Shaping a minibinder for the LeuA allosteric domain

An isoleucine in the first turn of a helix marks this site, offering a hydrophobic side chain beside exposed backbone groups. The target is a Mycobacteriaceae protein containing the allosteric (dimerisation) domain of 2-isopropylmalate synthase, LeuA.

Target sequence: MSIHTLSFTANTLTPLPRGLREQAREMSWDDFLAAYGHTAGPLELIGWECTDTSRRFGPQVRSFAATVRHADGLAVWSATATGSIAALTDMLYQRGFGLEMLNFHQLQMGRDIVTFIRGTDGTRDEWAMAWAEDGTQSALRAVIACANRLAR

Starting 93-residue binder: PPMFRFTALIDLKDGLAPFVEAGDIDGIRRYIEENYGETPSDALVEALFEYIANADTSEEVALRLMQDEEGDDEELVAIGEEAIRIVDAYLRR

Modelled complex:
Amino acid sequence: MSIHTLSFTANTLTPLPRGLREQAREMSWDDFLAAYGHTAGPLELIGWECTDTSRRFGPQVRSFAATVRHADGLAVWSATATGSIAALTDMLYQRGFGLEMLNFHQLQMGRDIVTFIRGTDGTRDEWAMAWAEDGTQSALRAVIACANRLAR
Amino acid sequence: PPMFRFTALIDLKDGLAPFVEAGDIDGIRRYIEENYGETPSDALVEALFEYIANADTSEEVALRLMQDEEGDDEELVAIGEEAIRIVDAYLRR
């Protein structure tokens, strides 16, 4: 069963984060996906690379690079961090799209890994949703979707 | 960059890692008391030991604590909420 063929029933809402269940009860699944899924905006994540180098003493820090479409141009952003999500949020902060992740919710739906996050820019909170067959890609797309929703 | 909840949870994990490596459960409790000014529940101490011992990355632990669980995972939600409350209180100082 793919995420696109899932329909709301009494049991469908159980996989959703508690913060979204009331709103999801008021909409069809198609409307929910249109509202929250992979929200488009000023940012599009085109590529992601972990350029992990040799192990170092102390905390395990890795190098990351993101290829991002911003406005009509492509840019490559980089950061060192303990993981992909931390790296992307640091990149976003440096570029004026800073957000703080408040909630994280990830689950499997068929071949897809679906990620929900709630994020804030200090003035507004937004839930966002994305999916991919890879958990890291799913989470990164959800962070981008959240940044796009906050930028509205 | 500013210290936010997610980053603070990563820092908590990094501070606790030496105690987990040494098998020092009491050290986890002492570290939180000394550095965060909070007395953690036994459930949180045990969960932190388990999460840190089994994690490949620091952010994995932070994400686990932030997981918005449901249904039969009420205890896991309470553990995550406690950790979040501790780091949020620390950040407000």

All structures and binding effects here are computed, and none has been tested experimentally. Each variant is made from, and compared with, the best design so far, called the template.

Do glycine in place of the binder's Gln67 and glutamine in place of Asp68 do anything to binding?

Result: Not really, the pair is predicted to be neutral. These fourth-helix changes remove a hydrogen bond to target Gln106 and all of Asp68's steady contacts, including its salt bridge with target Arg18. The binder shifts and reaches target Phe57 and Pro59, which may compensate. The template stays.

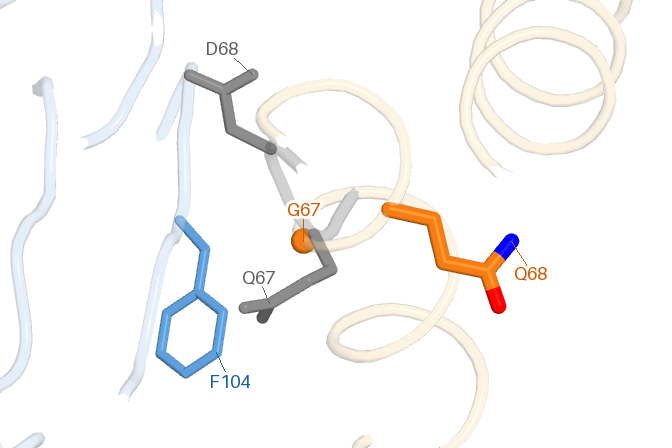
Glycine for Gln67 and glutamine for Asp68 near target Phe104, with the old binder laid onto the new pose, old side chains gray, new ones orange and target residues blue. These views use one predicted model apiece and draw its polar contacts as dashes; the text goes by what most predictions agree on, which may be fewer bonds.

Does the variant with aspartate in place of Glu70 retain less affinity than the template?

Result: No, predicted affinity is about the same. The shorter acid stops packing against target Arg21 but preserves the salt bridge, so either length seems to serve. The change is not kept.

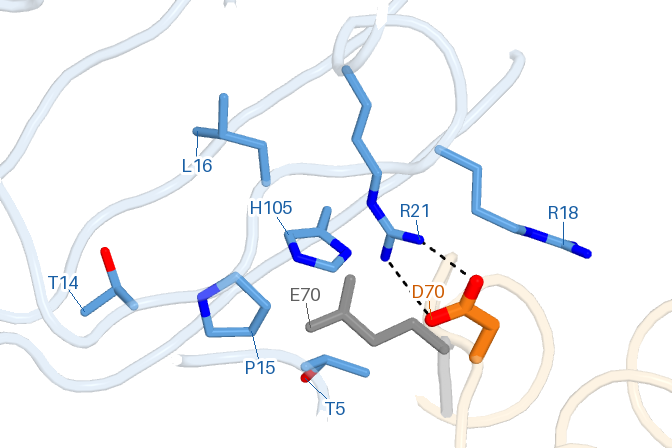
Aspartate for Glu70, near target Pro15, Arg18, Arg21 and His105.

Do valine in place of Glu59 and glutamate in place of Met66 hurt binding?

Result: Yes, predicted binding suffers greatly. In the template's fourth helix, Glu59 hydrogen-bonds to the backbone of target Ser84, Ile85 and Ala86, while Met66 rests against target Met101 and Leu102. Valine's side chain cannot form such bonds, and glutamate brings charge to a hydrophobic contact. Either could be responsible, but the variant cannot be placed reliably on the target.

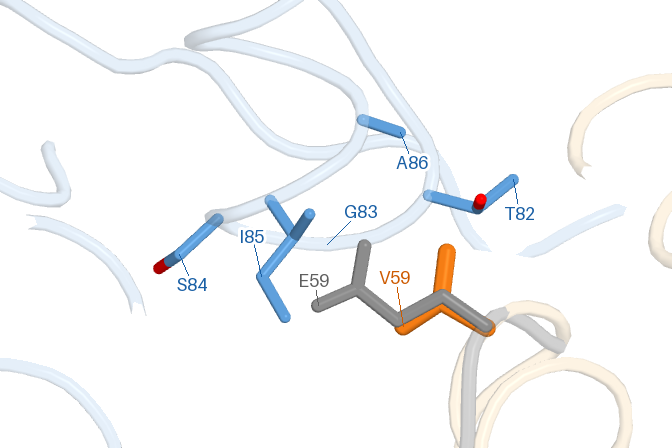
Valine for Glu59, laid onto the earlier pose beside target Thr82 through Ala86.

Is a variant with valine in place of Lys13 and histidine in place of Gln67 likely to gain or lose affinity?

Result: It is predicted to gain, and becomes the template. Lys13, in the first helix, has no lasting partner, whereas valine meets target Phe57. Histidine preserves the bond to the backbone of target Gln106 and adds packing against Phe104 and His105. Either new surface could help offset the lost salt bridges to target Arg18 and Arg21.

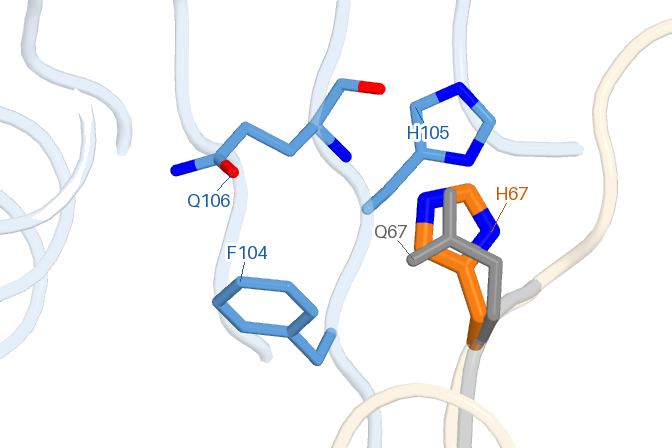
Histidine for Gln67, beside target Phe104, His105 and Gln106.

Does glycine in place of Phe4 affect binding at all?

Result: Yes, it strengthens predicted binding and is carried forward. This loop position gives up its packing against target Tyr93 and Glu100, while the binder's Arg5 settles against target Leu102, though near the like charge of Arg118. A more flexible loop may let that neighbor fit better, but the contacts alone do not explain the gain.

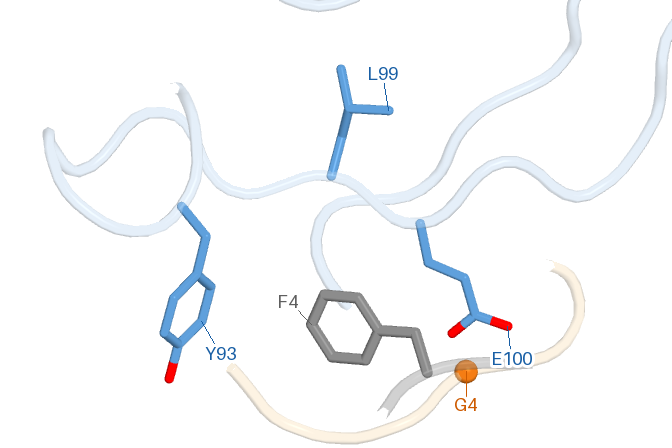
Glycine for Phe4, near target Tyr93, Leu99 and Glu100.

With glycine in place of Glu59 and phenylalanine in place of Glu70, does the binder retain less affinity?

Result: Yes, far less is predicted. Glycine only grazes target Thr82, leaving no bonds to Ser84 through Ala86. Phenylalanine loses Glu70's contact with target Pro15 and finds no steady replacement. The missing hydrogen bonds are a plausible cause, though the changes are not separated.

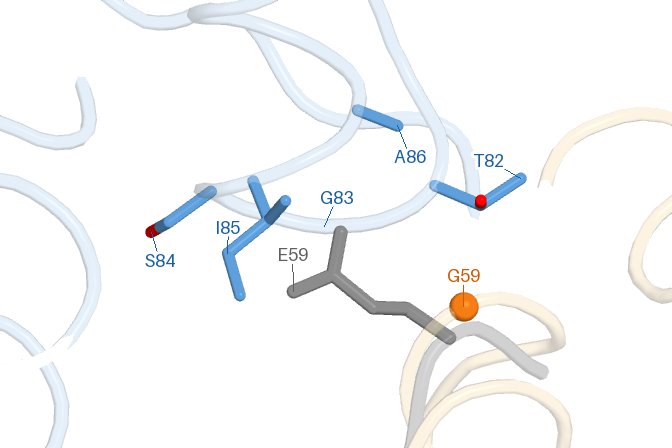
Glycine for Glu59, beside target Thr82 through Ala86.

Do tryptophan in place of Phe6 and leucine in place of Glu59 hurt binding?

Result: Yes, modelled binding is much weaker. Tryptophan, in the first helix, still covers target Ile85, Ala86 and Met101. Leucine merely brushes target Gly83 and Ser84. Suspicion falls on leucine, because the free backbone amides at a helix's start suit a hydrogen-bond acceptor, although the larger ring may also carry a cost.

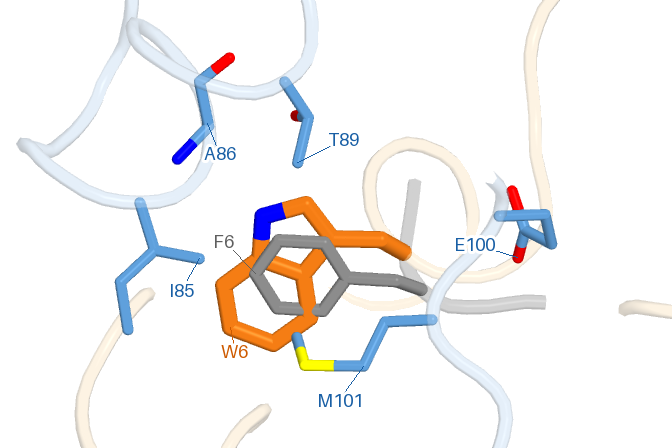
Tryptophan for Phe6, near target Ile85, Ala86, Glu100 and Met101.

Should we expect a gain or a loss from glutamate in place of Thr7 and asparagine in place of His67?

Result: Probably neither, as computed affinity holds. Position 7 goes from no steady contact to a faint one with target Thr89. Asparagine stays against target Phe104 but lets go of His105 and Gln106, apparently at little cost. Neither change is kept.

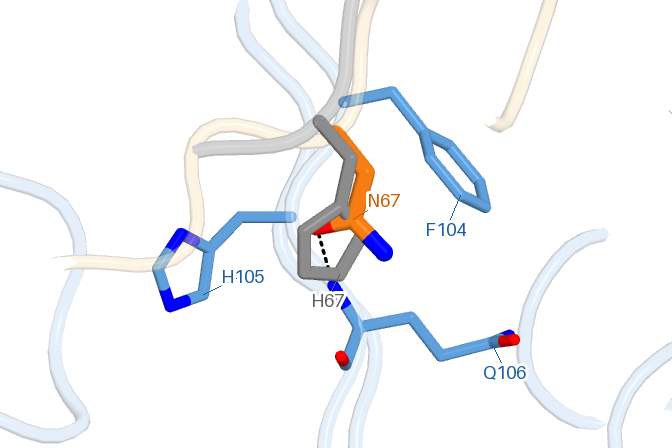
Asparagine for His67, beside target Phe104, His105 and Gln106.

Does tryptophan in place of both Ile10 and Ser58 do anything to binding?

Result: Yes, it sharply weakens predicted binding. Both rings reach target Pro59, and Trp10 adds a hydrogen bond to target Thr82. However, Ser58's contacts with target Phe57 and Thr82 disappear, and the binder's Val13 and Asp14 leave target Phe57 and Gly58. The combined bulk may push the first helix off this loop.

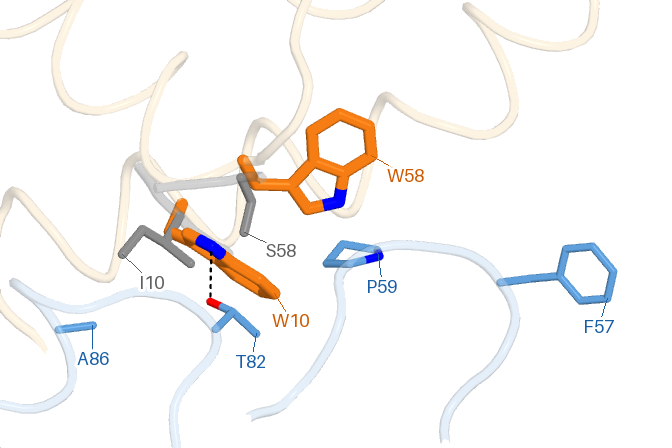
Tryptophans for Ile10 and Ser58, near target Phe57, Pro59 and Thr82.

Does the variant with arginine in place of Pro1 and aspartate in place of Glu59 retain less affinity?

Result: Yes, its predicted affinity is far lower. Arginine keeps the contact with target Tyr93 and adds a salt bridge to Asp90. Aspartate still bonds to the backbone of target Ile85 and Ala86, but loses the Ser84 bond and the packing against Ile85. Its shorter reach may be the problem, though arginine cannot be ruled out.

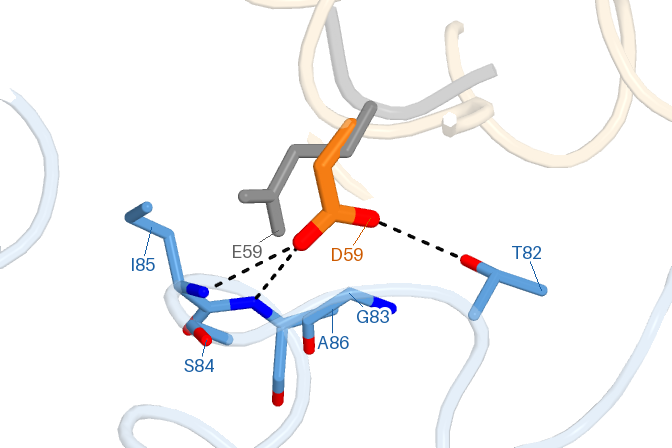
Aspartate for Glu59, beside target Thr82 through Ala86.

Do glutamate in place of Asp11 and leucine in place of Phe19 hurt binding?

Result: No, modelled binding is essentially unchanged. Neither first-helix position steadily touches the target before or after, which probably explains the tolerance. The template stays.

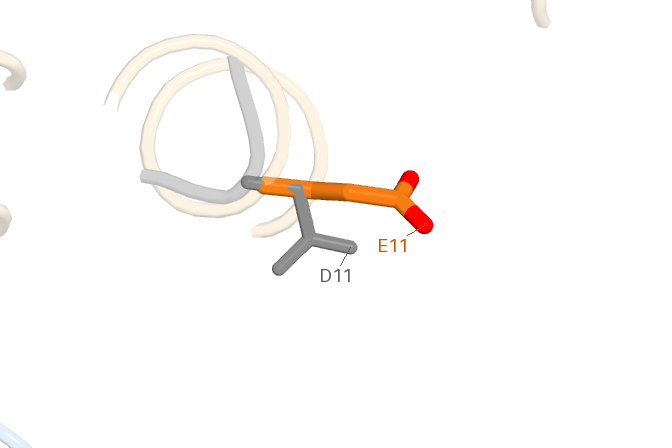
Glutamate for Asp11, with no target residue close enough to draw.

Is asparagine in place of His67, on its own, likely to gain or lose affinity?

Result: Likely neither, since predicted affinity holds. Again only the packing against target Phe104 survives at this position, and the binder's Asp68 also loses hydrogen bonds to target Arg18 and His105. These extra contacts appear dispensable, though histidine remains in the template.

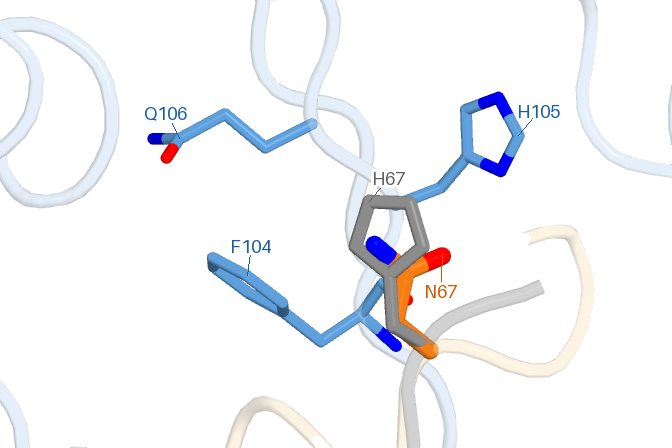
Asparagine alone for His67, beside target Phe104, His105 and Gln106.

Do tyrosine in place of Ala17 and alanine in place of Glu69 make any difference to binding?

Result: Yes, predicted binding strengthens, and both enter the template. Where Ala17 touches only target Phe57, tyrosine spreads across Phe57, Gly58 and Pro59. The binder's Val20 and Glu21 also meet target Phe57 as Val13 leaves it. Position 69 only trades a glancing contact with target Arg21 for one with Arg18. A broad ring covering the loop is the likelier cause, but it is not tested alone.

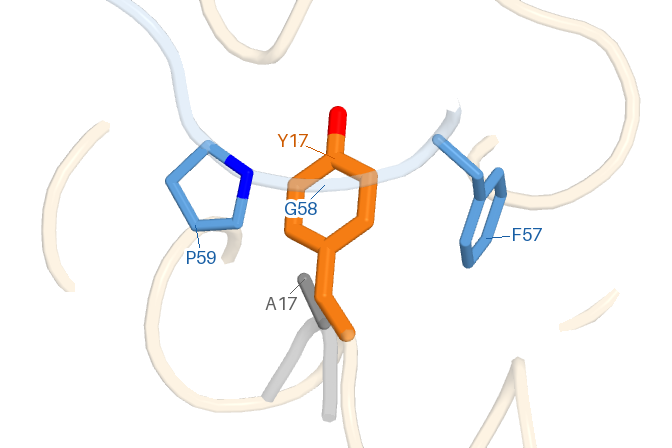
Tyrosine for Ala17, beside target Phe57, Gly58 and Pro59.

With threonine in place of Ile10 and histidine in place of Glu59, does the binder retain less affinity?

Result: No, it is predicted to retain about the same. Threonine loosens the contact with target Thr82. Histidine bonds to the backbone of target Ile85 and Ala86, as aspartate does, but also preserves glutamate's packing against Ile85. This suggests that hydrogen bonding together with packing matters more than negative charge. Neither change is kept.

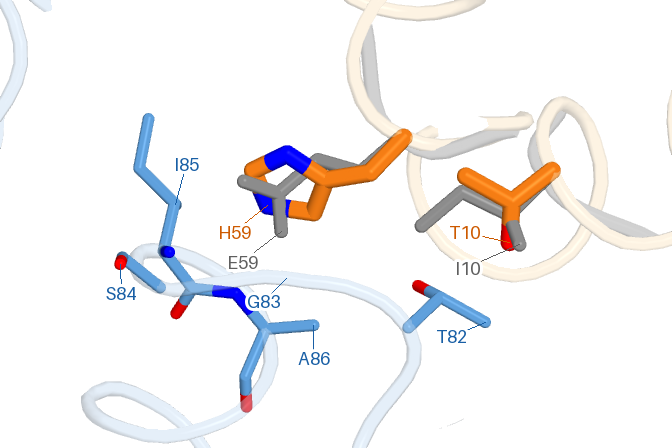
Histidine for Glu59 and threonine for Ile10, near target Thr82 through Ala86.

Do valine in place of Arg5 and glutamate in place of Val77 hurt binding?

Result: Yes, predicted binding is weaker. Valine loses arginine's packing against target Leu102 and its hydrogen bond to that residue's backbone. Glutamate, in the fifth helix, stays against target Arg18 and adds a salt bridge. The lost grip on the strand may outweigh the new charge pair.

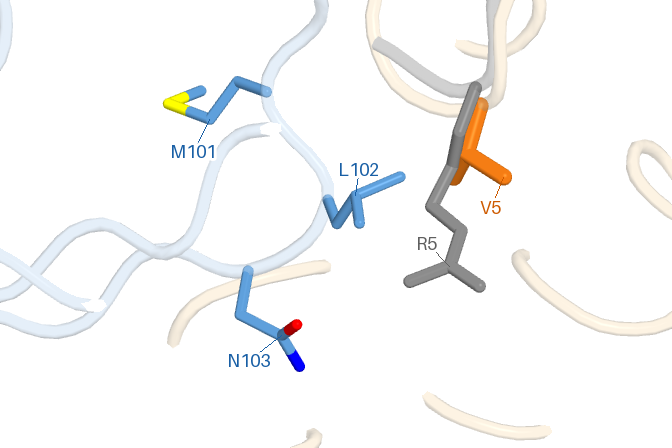
Valine for Arg5, near target Met101, Leu102 and Asn103.

The best design overall carries glycine in place of Phe4, valine in place of Lys13, tyrosine in place of Ala17, histidine in place of Gln67 and alanine in place of Glu69. Its interface is modelled with confidence, and it is predicted to bind far better than the start.

Final sequence: PPMGRFTALIDLVDGLYPFVEAGDIDGIRRYIEENYGETPSDALVEALFEYIANADTSEEVALRLMHDAEGDDEELVAIGEEAIRIVDAYLRR

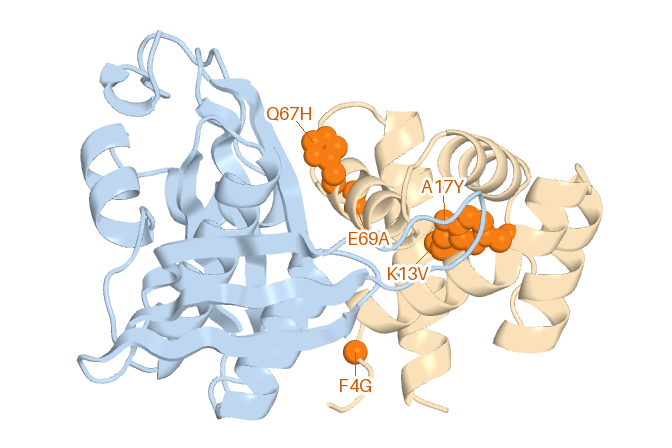
The final complex, with the target pale blue, the binder pale orange and side chains that differ from the start as orange spheres.

What does this target want? The predictions favor a side chain at binder position 59 that both hydrogen-bonds to the start of the target's Ser84 helix and packs against Ile85, as glutamate and histidine do. Variants with glycine, valine, leucine or aspartate there fare far worse, though each carries a second change. Nearby, the binder's hydrophobic Phe6, Leu63 and Met66 cover target Ile85, Met101 and Phe104.

Farther out, the predictions favor glycine at binder position 4, arginine at 5 reaching the backbone of target Leu102, and probably an aromatic ring at 17 over the target's Phe57 loop. At binder position 67, histidine or asparagine serves against target Phe104. They argue against crowding binder positions 10 and 58 together, and against trading packing and hydrogen bonds to the target's backbone for an extra salt bridge.